How does a binder grip a site that is part exposed strand, part greasy helix surface and part loop, with charged residues scattered around it? Backbone groups need hydrogen-bond partners, nonpolar side chains need cover, and charges pay a price for leaving water. That is the problem posed by this PqqD family protein from Longimicrobium, and the binder is a nanobody.

Target sequence: MLNLFRRGSAATAAAPGPEARFRHSPQVTSTREGDRTVLLDHRGGAYFGLDEVGTRLWELLGGGSSLNEVAGALAAEYDAPADVLRRDTIELVSRLRAAGLVVEG

Starting nanobody: QVQLVESGGGLVQAGGTLKLSCAASGSNVSMNPLAWYRQAPGKQRELVASIHDDGTINYADSVKGRFTISKDNAENTLYLRMNSLKPEDTAVYYCKAVLRLPHLTAVYWGQGTQVTVSS

Co-folded model of the target and the binder:
Amino acid sequence: MLNLFRRGSAATAAAPGPEARFRHSPQVTSTREGDRTVLLDHRGGAYFGLDEVGTRLWELLGGGSSLNEVAGALAAEYDAPADVLRRDTIELVSRLRAAGLVVEG
Amino acid sequence: QVQLVESGGGLVQAGGTLKLSCAASGSNVSMNPLAWYRQAPGKQRELVASIHDDGTINYADSVKGRFTISKDNAENTLYLRMNSLKPEDTAVYYCKAVLRLPHLTAVYWGQGTQVTVSS
């Protein structure tokens, strides 16, 4: 077993589609610390830290960008392979959604 | 969404044994490190023990030789076996788990379980 806390029944939602759009949850406080962001969910006992790339993704989502648009913007802004950025975007958004930090719509 | 739920606390006489459990739900990725913290009234929350995927285990000096941290991968559960309990071990015990992904670090805490050691 490689994933001991592997995705359970609560986290089995389908990956977000390329045209999916999200908004920040009103229950989350975000604080920018330099090029990083700290997210605090007031409903639960969780703390989230986003690095520079994660922070940019968070801002793009909050501004209304779709997953494709986020991945494209990151590929234009950062020196990393586009397929890696796209995969990381999908995974990060899935985690933010599962944690209730973003809401689809 | 990840939730951590502690159990196994209670009232025990000095010299006794308790086994704390922390059940995790809602994660499909290994979390590392996993840890127990405790907080006595009026004190800062302190690390009790941590367990890392690379095999590293750390204990606070005050609990070495008496407490054992372990995990059960099949049950998604973190444990703390506490032997030879002392009144100074009285505290709320918290489970902590860290999820590290590209561009995201998430830190989860349980709600805590009370351990009271009477003399």
């Amino acid at each position: 077993m490689l994933n001991l806390f592997r995705r359970g029944s609560a986290a089995t939602a389908a990956a977000p589609g390329p045209e999916a759009r999200f908004r920040h949850s009103p229950q989350v406080t975000s604080t920018r610390e330099g090029d990083r962001t700290v997210l605090l969910d007031h409903r639960g006992g969780a703390y989230f830290g986003l690095d520079e790339v994660g922070t940019r993704l968070w801002e793009l989502l909050g501004g209304g960008s779709s997953l494709n648009e986020v991945a494209g913007a990151l590929a234009a802004e950062y020196d990393a392979p586009a397929d890696v950025l796209r995969r990381d975007t999908i995974e990060l958004v899935s985690r933010l959604r599962a944690a209730g930090l973003v809401v689809e719509g | 969404q990840v939730q951590l739920v502690e159990s196994g606390g209670g009232l025990v006489q000095a010299g006794g044994t308790l086994k704390l459990s922390c059940a995790a739900s809602g994660s499909n990725v290994s979390m590392n490190p996993l840890a127990w913290y405790r907080q006595a009234p009026g004190k800062q929350r302190e690390l009790v023990a941590s367990i890392h995927d690379d095999g590293t285990i750390n204990y606070a000096d005050s609990v070495k030789g008496r407490f054992t941290i372990s995990k059960d991968n099949a049950e998604n559960t973190l444990y703390l076996r506490m032997n030879s309990l002392k009144p100074e071990d009285t505290a709320v015990y918290y489970c902590k788990a860290v999820l590290r992904l590209p561009h995201l670090t998430a830190v989860y805490w349980g709600q805590g379980t009370q351990v009271t050691v009477s003399s």

Every structure and binding change here comes from computation, not experiment. Numbering runs sequentially along each chain, with no antibody scheme. Each candidate carries mutations in the nanobody and is compared with the template, the best design so far.

At the start, the nanobody's CDR3 loop and the adjoining W109 pair backbone to backbone with target G45, Y47, G49 and D51, while CDR1 rests against target R7 and R95.

What happens with N to R at position 28 and H to S at position 103?

Result: A large predicted loss, with no reliable pose. In the template, N28 lies against target R7, while H103 hydrogen-bonds to target D51 and covers V53. Serine may be too short for that job, and arginine may be repelled by R7.

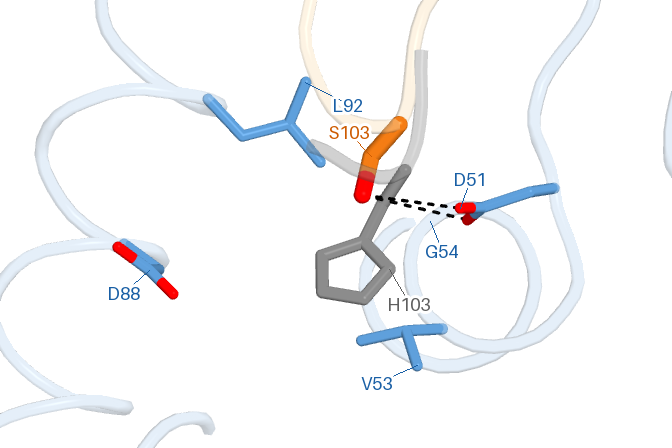
H to S at position 103 near target D51 and V53, with the old side chain gray, the new one orange and target residues blue. In every panel, a dashed line is a polar contact in that particular model; some don't hold up in repeat predictions, and the text doesn't count them.

How about N to D at position 28 and R to V at position 100?

Result: Predicted binding is essentially unchanged, and the template stays. D28 trades contact with target R7 for a salt bridge to R95, perhaps only repaying the cost of shedding water. Neither residue at 100 holds a steady contact.

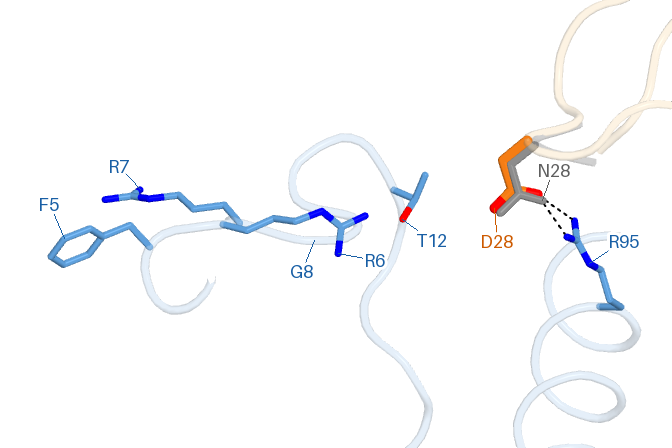
N to D at position 28, with target R7 and R95.

What do N to I at position 28 and L to P at position 104 do?

Result: The modelled interface deteriorates sharply, leaving no trustworthy pose. L104 normally nestles among target F48, L50 and L92. Proline would probably underfill that patch and distort the neighbouring backbone pairing, though losing N28 may also count.

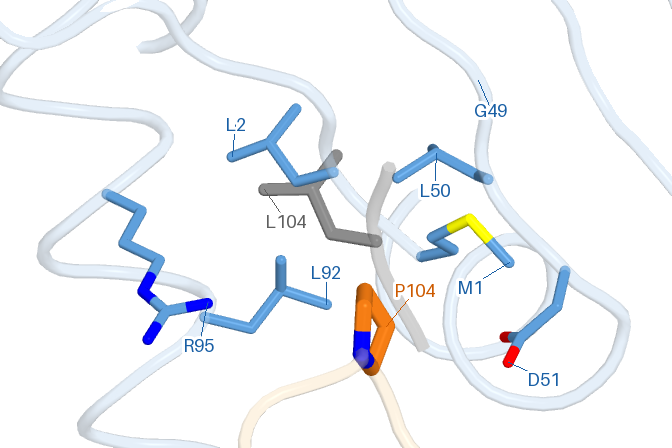
L to P at position 104, with target L50 and L92.

Next, what of G to Q at position 26, P to S at position 102, H to K at position 103 and V to A at position 107?

Result: The calculation strongly disfavors them and cannot place the binder with confidence. G26 has no steady contact, but P102, H103 and V107 meet target D88, D51 and Y47 respectively, so three contact points change at once.

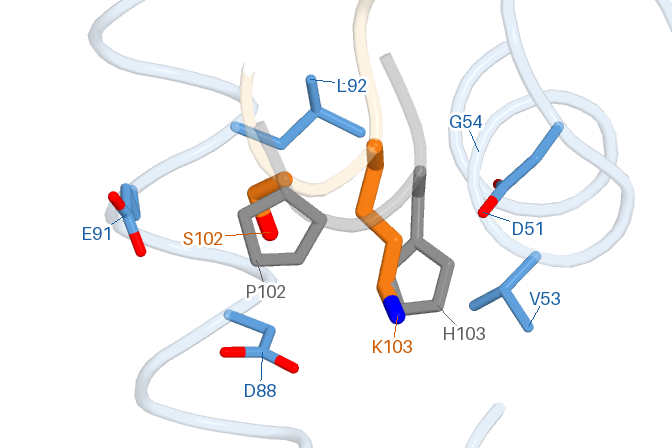
H to K at position 103 and P to S at position 102, with target D51 and D88.

What follows from N to Y at position 28 and T to W at position 105?

Result: This candidate is predicted to bind more weakly. W105 keeps the backbone bond to target G49 and adds packing on F48 and G49. However, Y28 gives up target R7 and P102 leaves target D88, which may outweigh the addition.

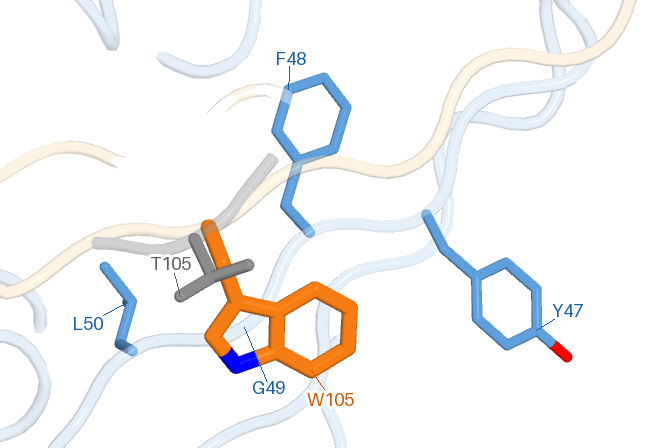
T to W at position 105, with target F48 and G49.

How do L to V at position 99 and Y to R at position 108 fare?

Result: A predicted loss. V99 no longer reaches target R95, and R108 only grazes the target where tyrosine covered A46 and F48. The pose shifts, bringing L104 onto target L96 but breaking the W109 bond to target G45 and the P102 contact with D88.

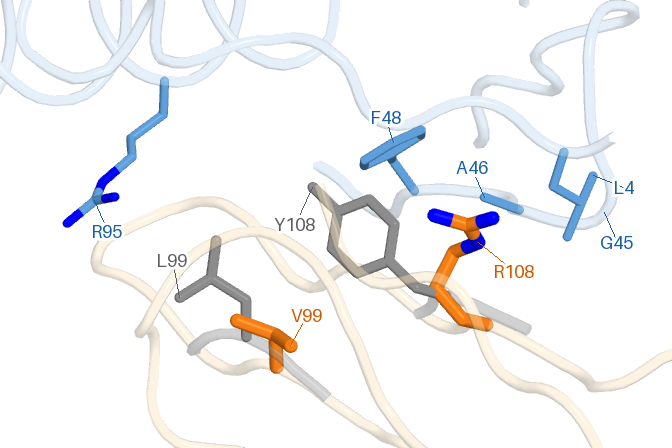
Y to R at position 108 and L to V at position 99, with target A46, F48 and R95.

What about S to Y at position 27 and P to L at position 102?

Result: The pair is predicted to be very harmful, and no dependable pose emerges. S27 only brushes target R7 and R95, while P102 rests on target D88. Proline's rigidity may help shape CDR3, or tyrosine may crowd CDR1.

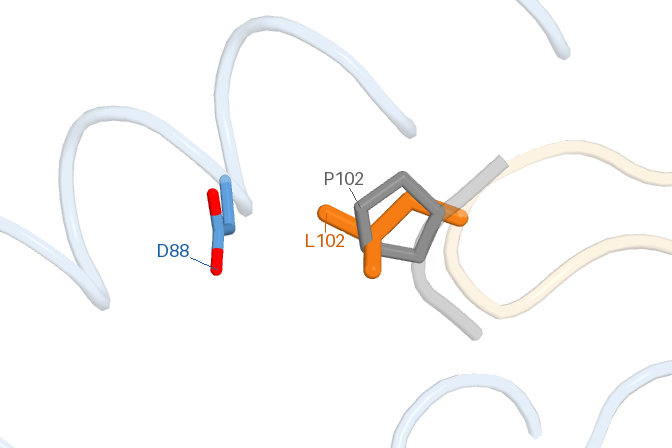
P to L at position 102, with target D88.

What comes of P to R at position 102 and V to M at position 107?

Result: The modelled interface deteriorates. R102 forms a salt bridge with target D88 but also approaches target R87, whose like charge may cancel the benefit. M107 keeps both the backbone bond and the packing with target Y47 in a shifted pose.

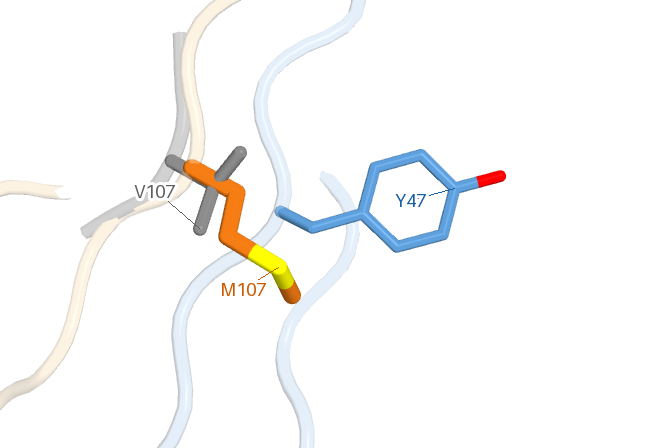
V to M at position 107, with target Y47.

Now, what of N to E at position 28, L to Y at position 34, H to R at position 103 and L to D at position 104?

Result: Predicted binding falls steeply, and the pose is uncertain. Aspartate would bring a charge into the oily patch of target F48, L50 and L92, a plausible cause. The contacts of N28 and H103 are also at stake, whereas L34 has no steady ones.

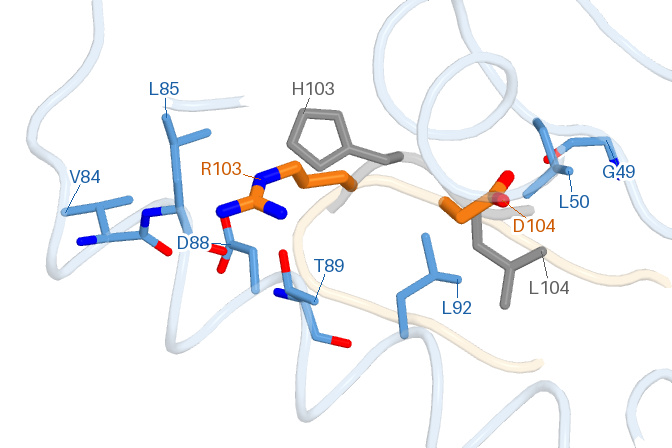
H to R at position 103 and L to D at position 104, laid onto the template's pose near target L50, D88 and L92.

What happens with L to Q at position 99 and L to I at position 104?

Result: A predicted gain, and this candidate becomes the template. I104 meets the same target F48, L50 and L92, while Q99 lets go of target R95 and P102 leaves D88 as the pose shifts. Branched isoleucine may suit the extended backbone, but the contacts alone do not explain the gain.

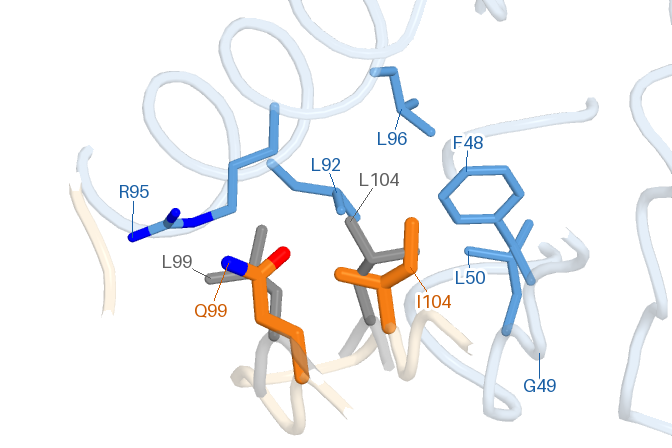
L to I at position 104 and L to Q at position 99, with target F48, L50, L92 and R95.

How about N to D at position 28, H to Y at position 52, R to K at position 100 and V to Y at position 107?

Result: The calculation favors the set, and all four are carried forward. In an adjusted pose, position 28 goes from grazing target R6 to a salt bridge with R95. Y107 keeps the backbone bond to target Y47 and offers it a broader surface. Positions 52 and 100 have no steady contacts, and credit cannot be divided.

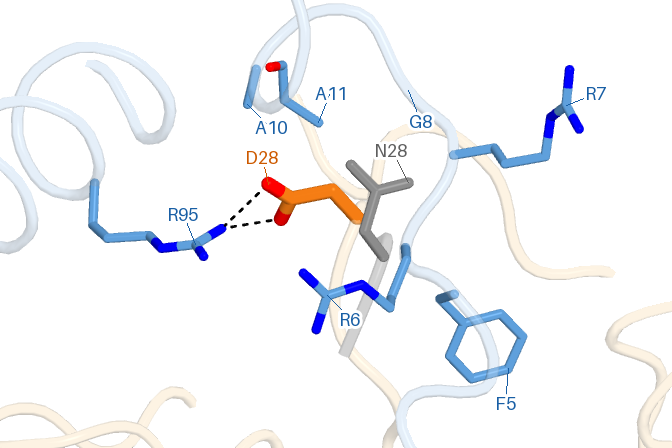
N to D at position 28, with target R6 and R95.

What do D to E at position 53 and Y to R at position 108 bring?

Result: A large predicted loss. Position 53 stays clear of the target, while R108 abandons target A46 for L4. The binder shifts, gaining contacts with target L2 and L4 but losing the D28 salt bridge. Both candidates with R108 suffer, suggesting that tyrosine fits better.

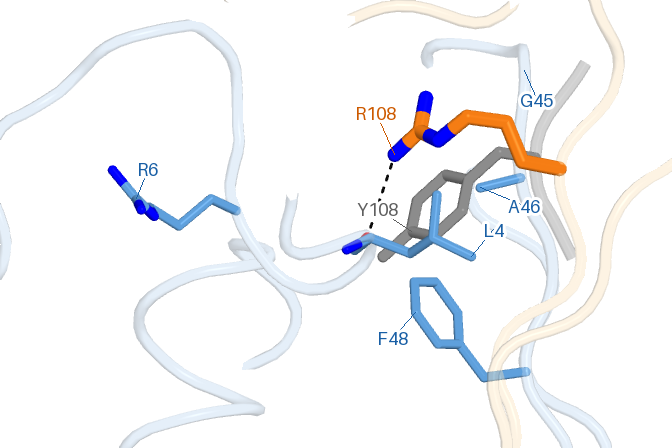
Y to R at position 108, with target L4 and A46.

What about S to G at position 27 and T to M at position 105?

Result: The pair is predicted to be harmful. Position 27 has no steady contact either way, and M105 retains the backbone bond to target G49. The contacts offer no explanation, though both mutations could loosen the backbone.

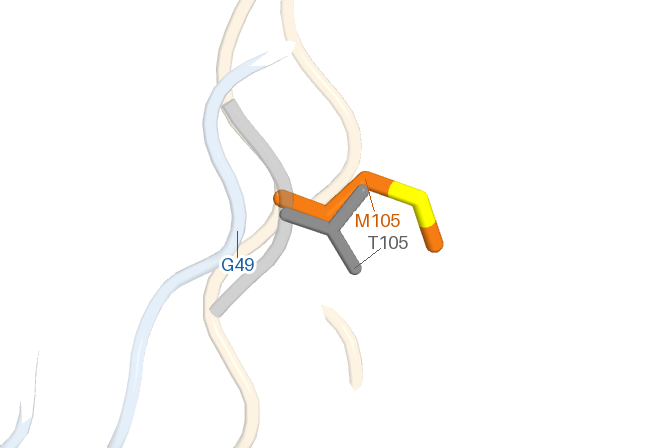
T to M at position 105, with target G49.

What follows from I to L at position 104 and Y to V at position 107?

Result: Restoring these starting residues weakens predicted binding. The pose shifts and L104 adds target L96 to its contacts, while V107 still holds target Y47. At least one of I104 and Y107 appears to matter, perhaps through closeness of fit.

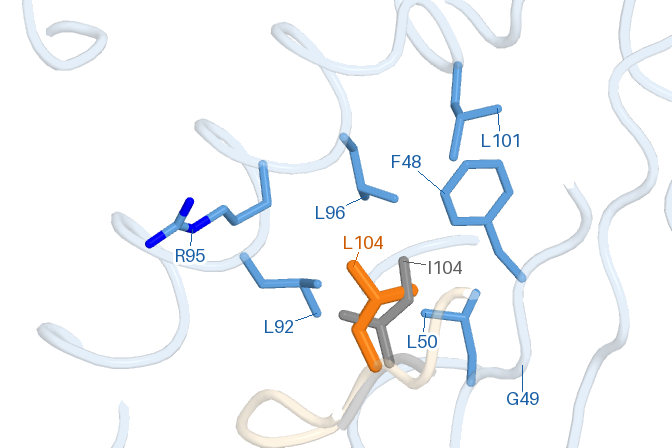
I to L at position 104, with target F48, L50, L92 and L96.

How do S to D at position 27 and M to T at position 31 fare?

Result: The calculation disfavors them. Previously free of contacts, position 27 takes over the salt bridge to target R95 from D28, so no bridge is added. Q1 reaches target A99, and neither residue at 31 engages the target steadily.

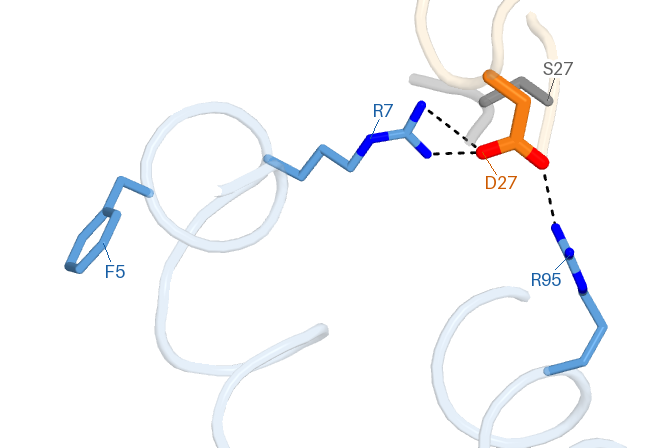
S to D at position 27, with target R7 and R95.

And S to D at position 27 with P to E at position 33?

Result: This candidate is predicted to bind more tightly and becomes the template. D27 and E33 only skim the target, but M31 gains a backbone bond to target L4, and L34 settles on target L4 and F5. Removing proline may free CDR1 to receive this loop.

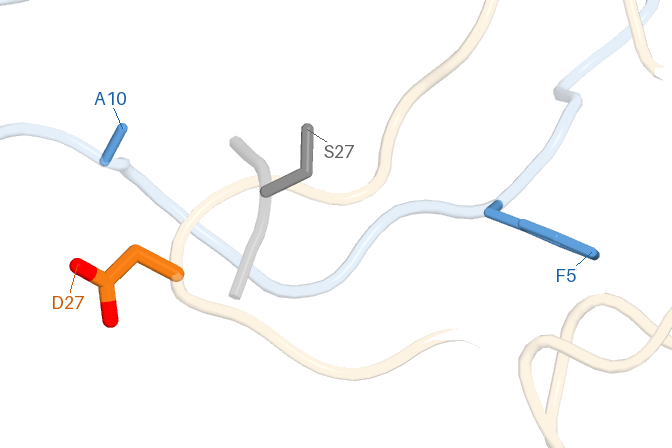
S to D at position 27, with target F5 and A10.

What comes of S to G at position 30, M to I at position 31, E to R at position 33 and T to L at position 105?

Result: The modelled interface deteriorates badly. Positions 30 and 33 lose their light contacts, and I31 packs on target F5 in place of the backbone bond to L4. D27 displaces D28 at target R95. L105 still bonds to target G49, so a rearranged CDR1 is a plausible cause.

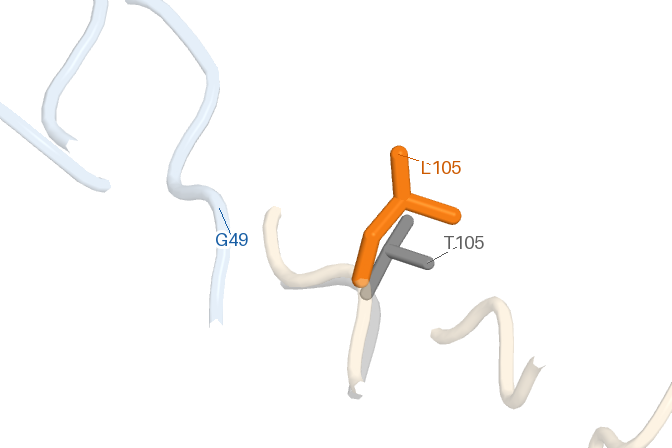
T to L at position 105, with target G49.

What about D to A at position 27 and G to Y at position 55?

Result: The pair is predicted to be harmless, and the template stays. A27 drops faint contacts with target G8 and A10, while Y55 just reaches target L2. This hints that the earlier gain owes more to E33 than to D27.

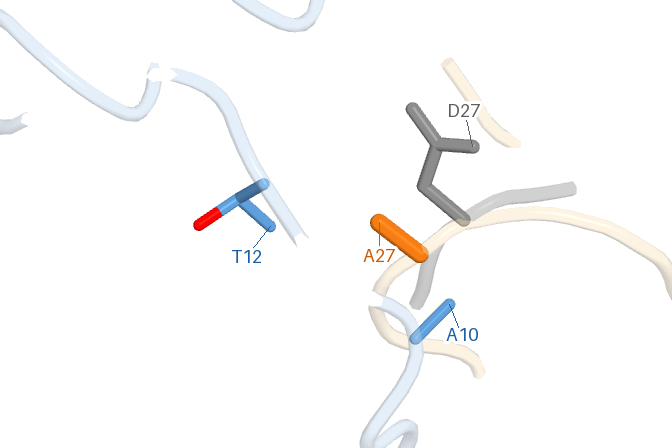
D to A at position 27, with target A10 and T12.

What happens with I to P at position 51 and L to V at position 101?

Result: Predicted binding is much weaker. V101 keeps target R95 and adds F5, while P51 loses a light touch on target L4. The pose shifts, costing the D28 salt bridge, the M31 backbone bond and A24's packing on target F5. Proline may disturb the strand supporting CDR2.

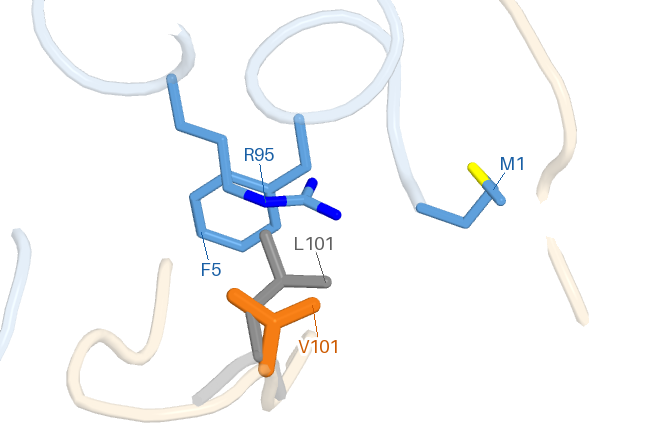
L to V at position 101, with target F5 and R95.

The best design overall carries D27, D28, E33, Y52, Q99, K100, I104 and Y107. It shows a large predicted gain over the start, with a confidently modelled interface.

Final sequence: QVQLVESGGGLVQAGGTLKLSCAASGDDVSMNELAWYRQAPGKQRELVASIYDDGTINYADSVKGRFTISKDNAENTLYLRMNSLKPEDTAVYYCKAVQKLPHITAYYWGQGTQVTVSS

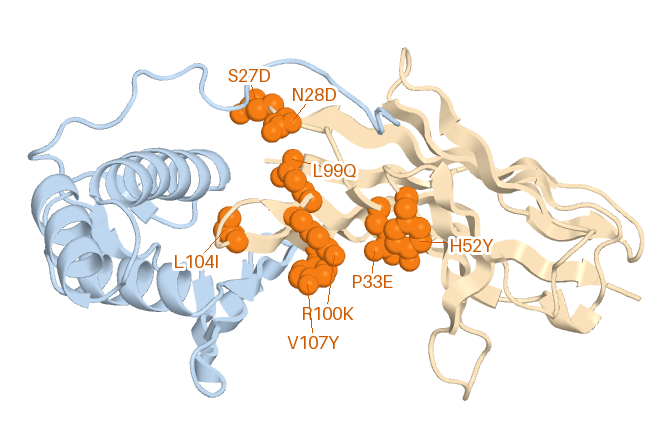
The final complex, with the target pale blue, the binder pale orange and side chains that differ from the start as orange spheres.

The predictions favor a binder that pairs its backbone with target G45, Y47, G49 and D51 through positions 109, 107, 105 and 103. Along that stretch they favor histidine at 103 to bond with target D51 and D88, isoleucine at 104 for the nonpolar patch, threonine at 105, a small alanine at 106 against target F48, and tyrosines at 107 and 108 over target Y47 and A46.

Beside it, target R95 is met by an acid at 28 and a leucine at 101. Target L4 and F5 are cradled by nonpolar A24, V29 and L34, helped by nearby CDR2 and framework residues and the M31 backbone bond.

Since mutations come in groups, individual blame is uncertain. Still, the calculations argue against replacing H103 or P102, proline at 51 or 104, charge at 104, larger side chains at 105 and arginine at 108. Extra contacts or a new salt bridge do not by themselves bring a predicted gain.